Engineer: The target is the bacterial addiction module toxin RelE: MDWRVVYFREASGRSPVETFIDGLAIEEKVEITVGIDMLRSHGISLGRPWVAPLGKGLWELRIRSRRQLRILYFLHTEKTFVLLHGFVKKTREVPQSEIQIAARRMKQYLGR

The starting binder is a nanobody: DVQLVESGGGLVQPGGSLRLSCAASGRTSSILAMGWFRQAPGKAREFVVAIIGGYIYNDAVSLEGRFTISRDNAKNTVYLQINSLRPEDTAVYYCASSTRYVGRGIKEWSEYGYWGQGTLVTVSS

This is the structural model for those sequences.
């Protein structure tokens, strides 16, 4: 059973997560690709250490490479994960500013 | 761009073995995934096996370990070792590579942007 992974896109068609991935070193691109494939393959059964909840329907996908990479996402209807925001985590906790970006994009996606 | 050249196909008897090779050239440092697909006459293109970094992806149920991928980074070459060949393995085998993240999944042929010409494997008595 395959889950769907969809990238959030701005009105221009640009995906912030694709842009984030495009800027990574090749080793980081490899590891993040594997992480996204784990999400696609396992869906909601994917657990720690790969994912953790952030509250209010938001989740983080954790990719440990040269740096600590995060993709923030949510589960939409019909077995679809929507990837909202990617960033390099430099602190012990996910900064509220990153969560706010993802929350705004989730609201935009749902109000379409 | 990336260029892929397969070799090693041929005619073999059931129970035999073959080793297919795929040499990559061009912008090989941008390759994220390399894999093997096959297509029998009148059939859809079928995923066989792929490698991303150190991770190997196969359809273990249908292939039961008879297909093994390996990589020689110094030669920018991947190999497909096919053991215990059966008549239903008869197909054109294609090497493919992707230089971008695999959105629809590693097993989806549409996620691979670069393809070799294919090498024919025929298994017959």
């Amino acid at each position: 059973m395959d889950w769907r992974v969809v990238y959030f896109r701005e009105a221009s068609g640009r995906s912030p997560v694709e842009t984030f991935i495009d800027g990574l070193a090749i080793e980081e691109k490899v590891e993040i690709t594997v992480g996204i494939d784990m999400l696609r393959s396992h869906g909601i059964s994917l657990g720690r250490p790969w994912v953790a909840p952030l509250g209010k329907g938001l989740w983080e996908l954790r990719i440990r490479s040269r740096r600590q990479l995060r993709i923030l996402y949510f589960l939409h209807t019909e077995k679809t994960f929507v990837l909202l925001h990617g960033f390099v985590k430099k602190t012990r906790e996910v900064p509220q500013s990153e969560i706010q970006i993802a929350a705004r994009r989730m609201k935009q996606y749902l109000g379409r | 761009d990336v260029q892929l050249v397969e070799s090693g196909g041929g005619l073999v008897q059931p129970g035999g073995s073959l080793r297919l090779s795929c040499a990559a050239s061009g912008r090989t440092s941008s390759i994220l995934a390399m894999g093997w697909f096959r297509q029998a006459p009148g059939k859809a293109r079928e995923f066989v096996v792929a490698i991303i970094g150190g991770y190997i992806y196969n359809d273990a149920v249908s292939l039961e370990g008879r297909f093994t991928i390996s990589r020689d980074n110094a030669k920018n070459t991947v190999y497909l070792q096919i053991n215990s060949l059966r008549p239903e393995d008869t197909a054109v085998y294609y090497c493919a590579s992707s230089t971008r993240y695999v959105g629809r999944g590693i097993k989806e042929w549409s996620e691979y942007g670069y393809w070799g010409q294919g090498t024919l494997v025929t298994v017959s008595s």

Where do they meet?

Analyst: Mostly on the target's helices, from E18 to R40, plus Y7 on a strand. Each chain is numbered sequentially, without an antibody scheme. All structures and binding effects here are computed, and none has been tested experimentally.

Engineer: In the binder, CDR1's L32 rests on target I26, K29 and V30, while CDR2's Y57 grazes V34 and D37. What does L32->K/Y57->D do?

Analyst: It is predicted to bind far more weakly, with no reliable pose. Two new charges may suit these partly nonpolar surfaces poorly, but their effects are inseparable.

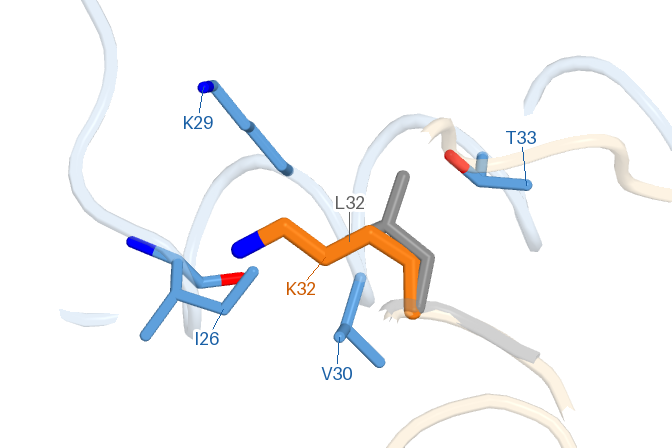
L32->K, overlaid on the earlier pose near target I26, K29 and V30, with the old side chain gray, the new orange and target residues blue. Each close-up shows one of several predicted models, with close polar atoms joined by dashes; the text follows the consensus of the predictions, so the two can differ.

Engineer: R104 and G105 in CDR3 only brush target R40. How about R104->Y/G105->N?

Analyst: The modelled interface deteriorates, and the placement becomes uncertain. Such faint original contacts don't explain why.

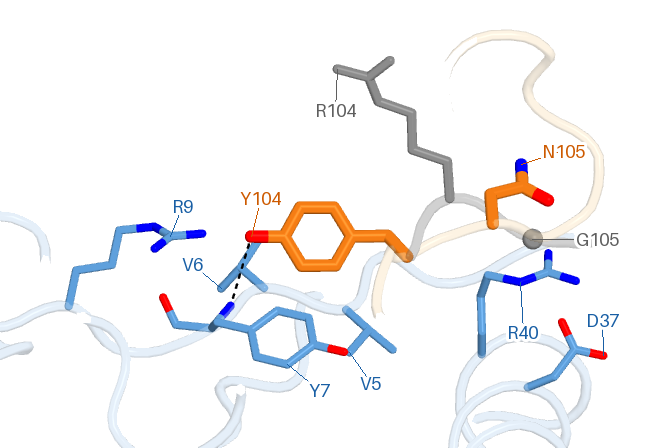
R104->Y/G105->N near target Y7, D37 and R40.

Engineer: And G53->N/Y101->W? Binder G53 skims target V30; Y101 packs against Y7, E18 and I21 and hydrogen-bonds to E18.

Analyst: Predicted binding is much weaker, and no dependable pose emerges. Either larger residue could crowd the site.

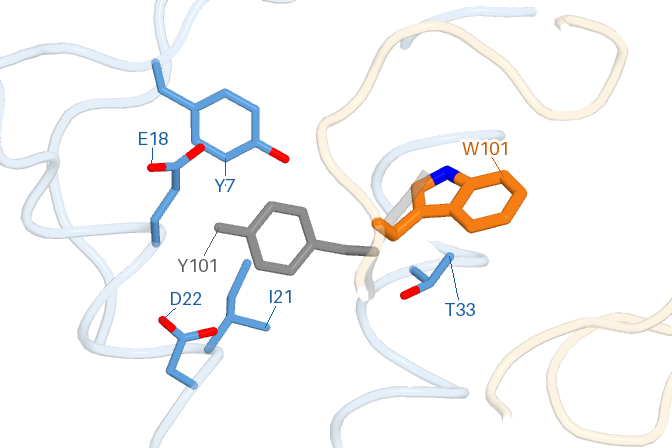
Y101->W, overlaid on the earlier pose near target Y7, E18 and I21.

Engineer: What about L32->G, removing the side chain that meets target I26, K29 and V30?

Analyst: The modelled interface deteriorates sharply, leaving no trustworthy pose. This single mutation suggests that leucine's nonpolar packing helps seat the binder.

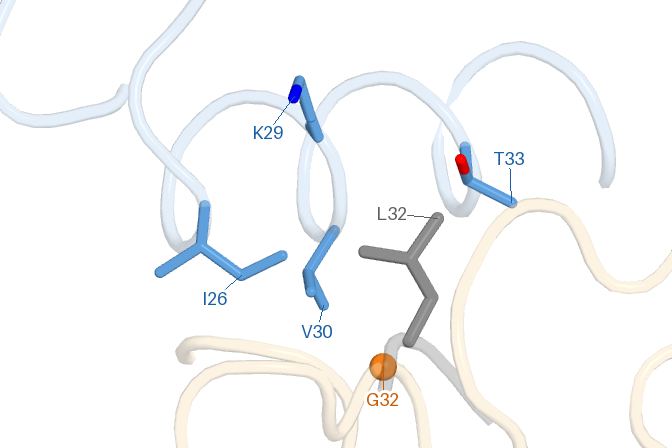
L32->G near target I26, K29 and V30.

Engineer: And R104->L, at the light contact with target R40?

Analyst: That variant is predicted to bind more weakly, without a settled pose. A bulky hydrophobic group may be unwelcome here, though the contacts offer little evidence.

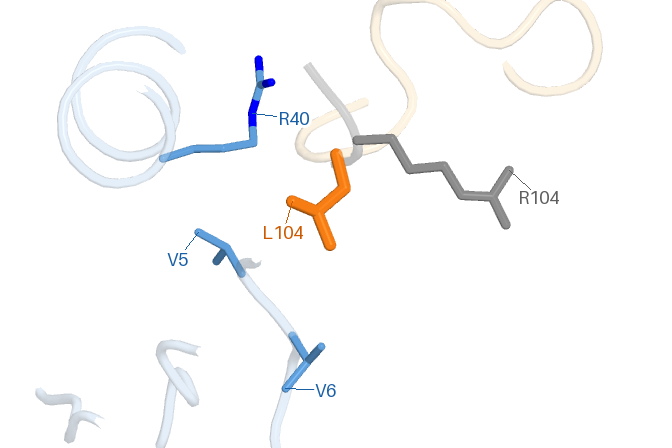
R104->L near target V5, V6 and R40.

Engineer: Does Y101->N change things, replacing the ring against target Y7, E18 and I21?

Analyst: The modelled interface deteriorates badly, and the pose is unresolved. Asparagine can hydrogen-bond, but probably cannot replace the ring's broad packing surface.

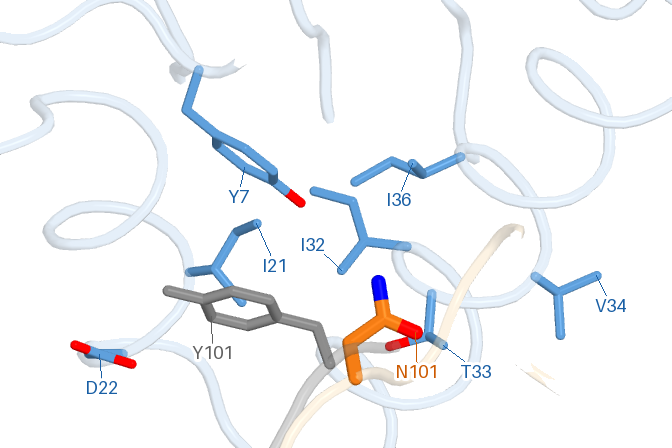
Y101->N, overlaid on the earlier pose near target Y7, I21 and T33.

Engineer: CDR2's I52 sits on target V30. What follows from I52->F?

Analyst: Much weaker predicted binding, with no convincing pose. A rigid ring may be too large against this helix. The starting design is still the running best.

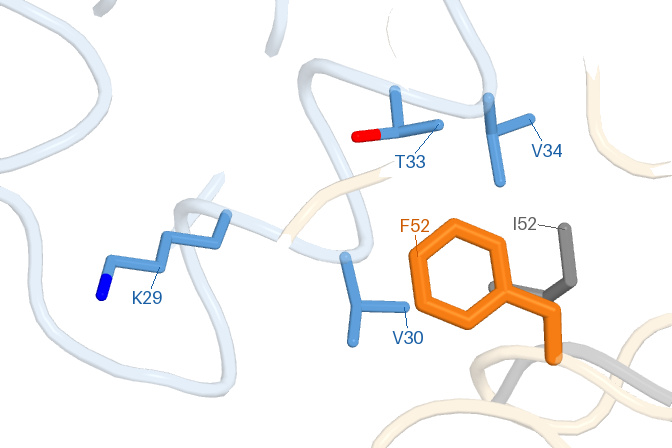
I52->F near target V30, T33 and V34.

Engineer: Binder G103 makes a backbone hydrogen bond to target R40, which R104 grazes. What about G103->P/R104->G?

Analyst: The modelled interface improves, making this the running best. P103 packs against target V5, Y7 and I36, while G104 stays marginal. Binder R100 gains a salt bridge to E18, and Y101 trades packing on Y7 and I21 for a backbone hydrogen bond to Y7. Proline may stiffen the loop while adding nonpolar surface, though neither mutation is isolated.

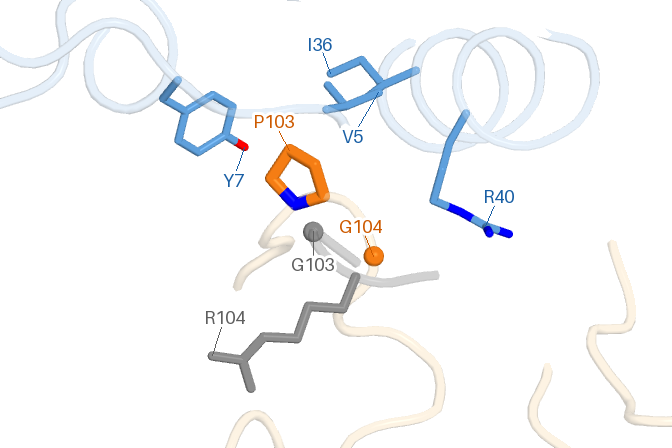
G103->P/R104->G near target V5, Y7, I36 and R40.

Engineer: Binder I52 now touches target V30 and T33. How does I52->L fare?

Analyst: It is predicted to bind more weakly. Leucine contacts T33 and V34 instead, and binder Y101 loses its backbone bond to Y7. The different branching may nudge this version of CDR3 out of place.

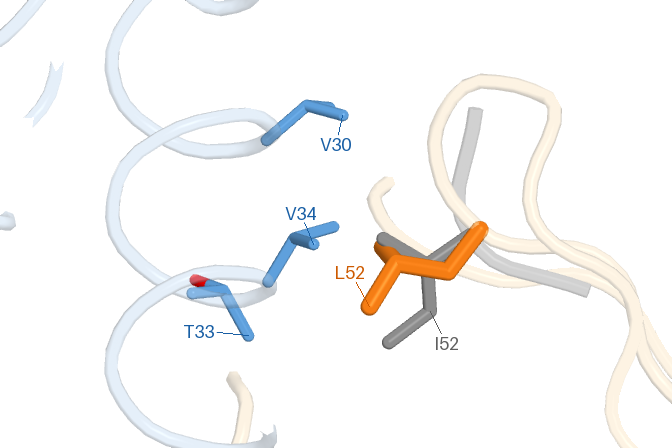
I52->L near target V30, T33 and V34.

Engineer: And V102->P, where the binder's valine just reaches target Y7?

Analyst: The modelled interface deteriorates. Proline packs against target T33, but binder Y101 loses its bond to Y7 and P103 leaves V5. In this loop, the added constraint seems to cost more than it gains.

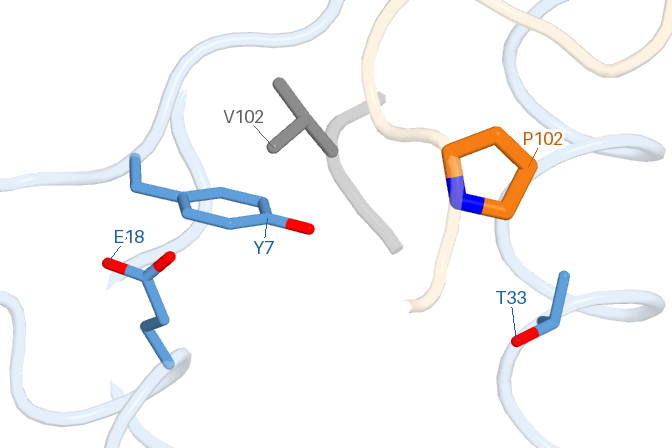
V102->P near target Y7, E18 and T33.

Engineer: Binder P103 lies against target V5, Y7 and I36. What does P103->F give?

Analyst: Weaker predicted binding. Phenylalanine meets target Y7 and E18, with a backbone bond to R40. Binder Y101 regains I21 but loses its bond to Y7, so proline's backbone shape may matter more than extra bulk.

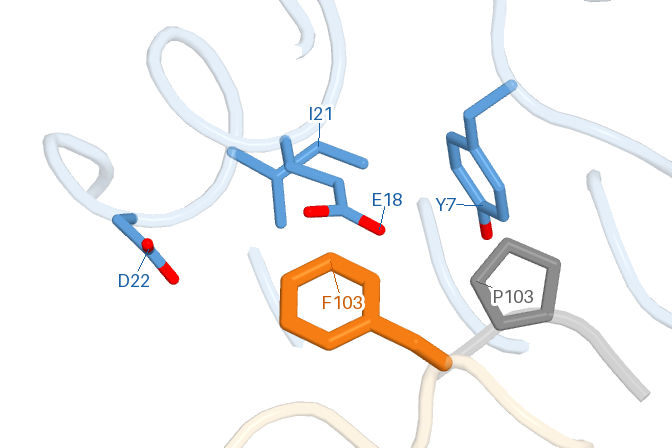
P103->F near target Y7, E18 and I21, with the old binder overlaid on the new pose.

Engineer: Consider Y101->F/G104->N. Binder Y101 has that backbone bond and packs against target T33 and I36; G104 skims R40.

Analyst: This variant is predicted to bind more tightly and becomes the running best. F101 contacts target Y7, I21, T33 and I36, while N104 remains peripheral. Binder Y55 gains packing on V30 and E31 and a hydrogen bond to E31, although the R100 bridge to E18 and P103's contact with V5 disappear. Dropping the hydroxyl may let the ring settle among nonpolar groups, but N104 could contribute too.

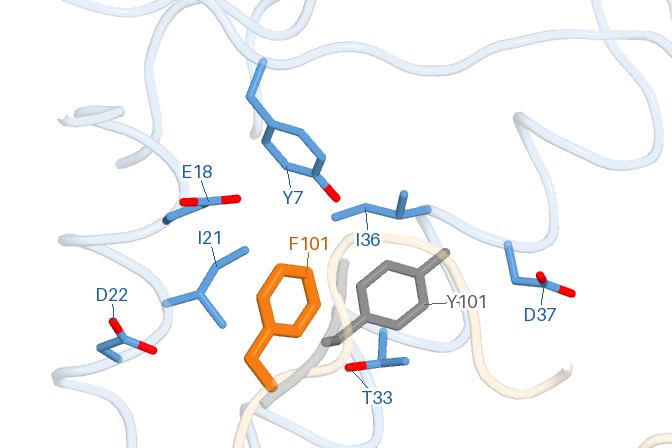
Y101->F near target Y7, I21, T33 and I36.

Engineer: What about I52->Y, where isoleucine covers target V30 and T33?

Analyst: The modelled interface deteriorates severely, with no reliable pose. As with phenylalanine, the likely problem is too little room for a ring.

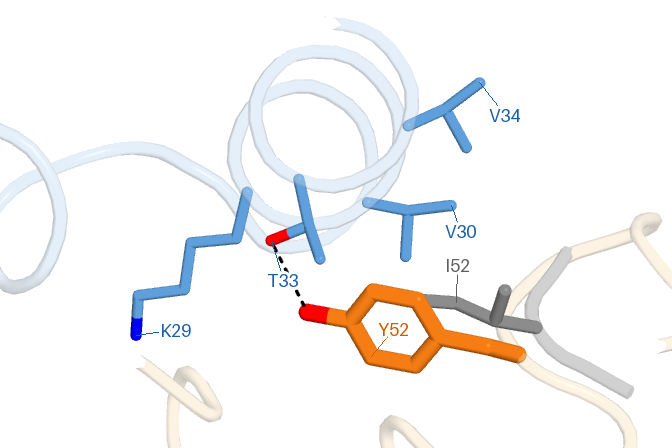
I52->Y near target V30, T33 and V34.

Engineer: And I52->L/S98->T? I52 has those same partners, and CDR3's S98 has no consistent target contact.

Analyst: Predicted binding is tighter, so both mutations enter the running best. Leucine keeps V30 and T33 this time, and T98 makes no lasting contact. Threonine might support the loop indirectly, or the altered CDR3 might now accommodate leucine; the contacts don't settle it.

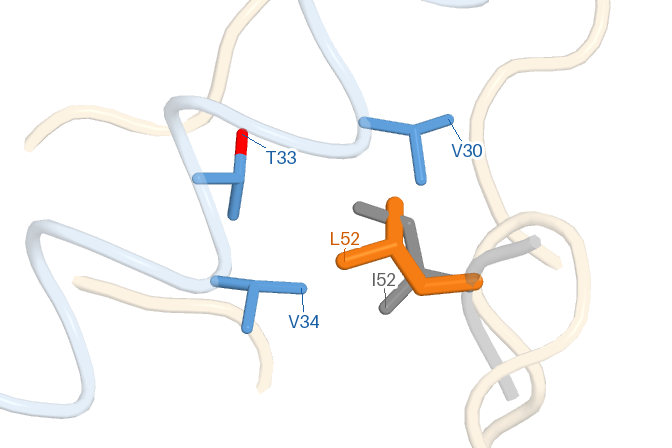
I52->L near target V30, T33 and V34.

Engineer: CDR1's S29 brushes target I26. P103 now packs against Y7 and E18, with backbone bonds to Y7 and R40. What happens with S29->W/P103->N?

Analyst: The modelled interface deteriorates. W29 still only brushes I26, N103 holds no stable contact, and binder F101 loses Y7, I21 and I36. New packing by binder L32, N104 and I106 doesn't compensate. Removing proline plausibly loosens the loop, though W29 may share the cost.

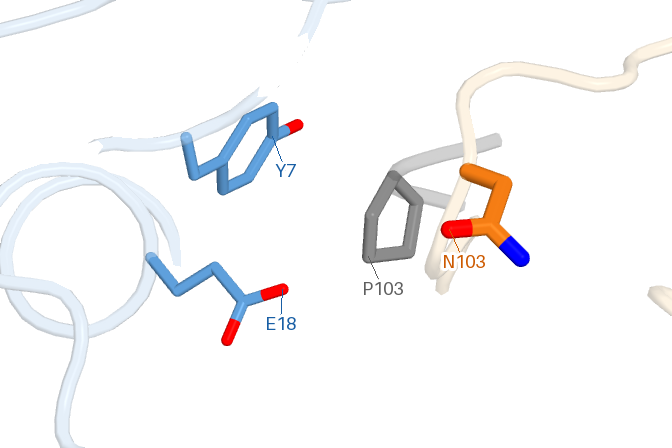
P103->N near target Y7 and E18.

Engineer: How about L32->Y/F101->I? Binder L32 meets target K29 and V30; F101 meets Y7, I21, T33 and I36.

Analyst: It is predicted to bind far more weakly. Y32 adds hydrogen bonds to T33 and the K29 backbone. I101 keeps I21 and T33, with a backbone bond to D22, but loses Y7 and I36. Binder Y55's bond to E31 and P103's to Y7 also go. The new bonds apparently cannot offset the disrupted fit.

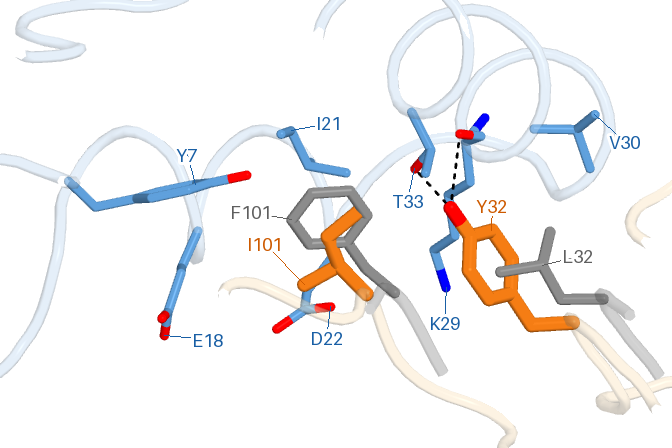
L32->Y/F101->I near target Y7, I21, K29, V30 and T33.

Engineer: Binder V102 now lightly touches target T33. What does V102->P do here?

Analyst: The modelled interface improves, and this becomes the running best. Proline packs against T33 as before, but without the accompanying losses. The backbone bond to Y7 now comes from P103, which may let the loop tolerate a second proline.

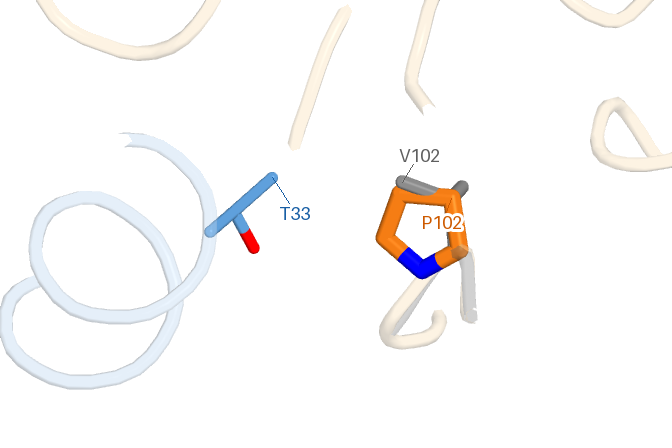
V102->P beside target T33.

Engineer: And L32->R/L52->I, where the binder's leucines cover target K29 and V30, and V30 and T33, respectively?

Analyst: Predicted binding weakens greatly, and the pose shifts. R32 only grazes I26, while I52 keeps its partners. Binder F101 moves from Y7 and I21 to I26, K29 and V30, and Y55 loses its bond to E31. Arginine beside the target's positive K29 is the likelier cause, since earlier designs tolerate I52.

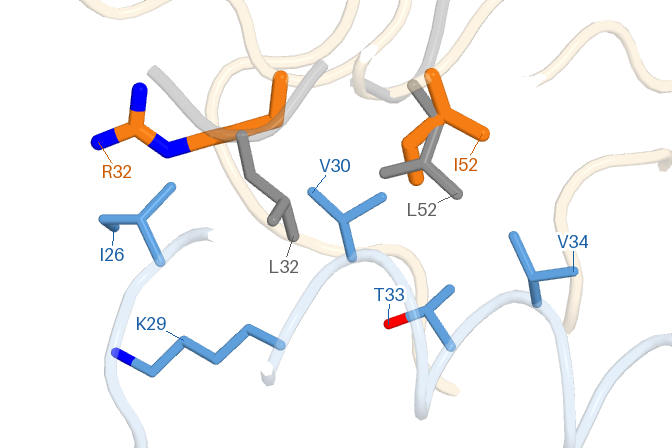
L32->R/L52->I near target I26, K29, V30 and T33.

Engineer: Which design comes out best overall?

Analyst: The one carrying I52->L/S98->T/Y101->F/V102->P/G103->P/R104->N. It has a confidently modelled interface and is predicted to bind far more tightly than the start: DVQLVESGGGLVQPGGSLRLSCAASGRTSSILAMGWFRQAPGKAREFVVAILGGYIYNDAVSLEGRFTISRDNAKNTVYLQINSLRPEDTAVYYCASTTRFPPNGIKEWSEYGYWGQGTLVTVSS

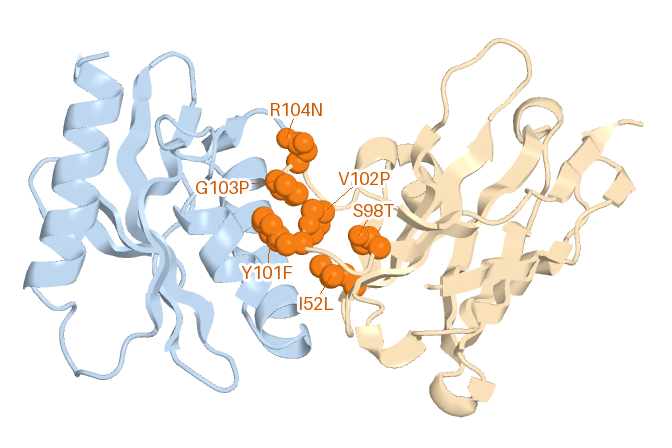
The final complex, with the target pale blue, the binder pale orange and changed side chains as orange spheres.

Engineer: So what does this target want from a binder?

Analyst: The predictions favor nonpolar packing flanked by polar contacts. Binder L32 and an aliphatic residue at 52 cover target V30, while F101 spans Y7, I21, T33 and I36. Proline at 103 presents backbone bonds to Y7 and R40, and proline at 102 packs against T33. Around them, binder Y55 hydrogen-bonds to E31, Y57 rests on D37, and R100 forms a salt bridge with D22.

The models disfavor removing L32's side chain, placing rings at 52, shrinking 101 to asparagine or replacing P103; charges at 32 also look risky, though they appear only in paired mutations. L52 and P102 are favored only alongside the later CDR3 changes, so each needs judging in context.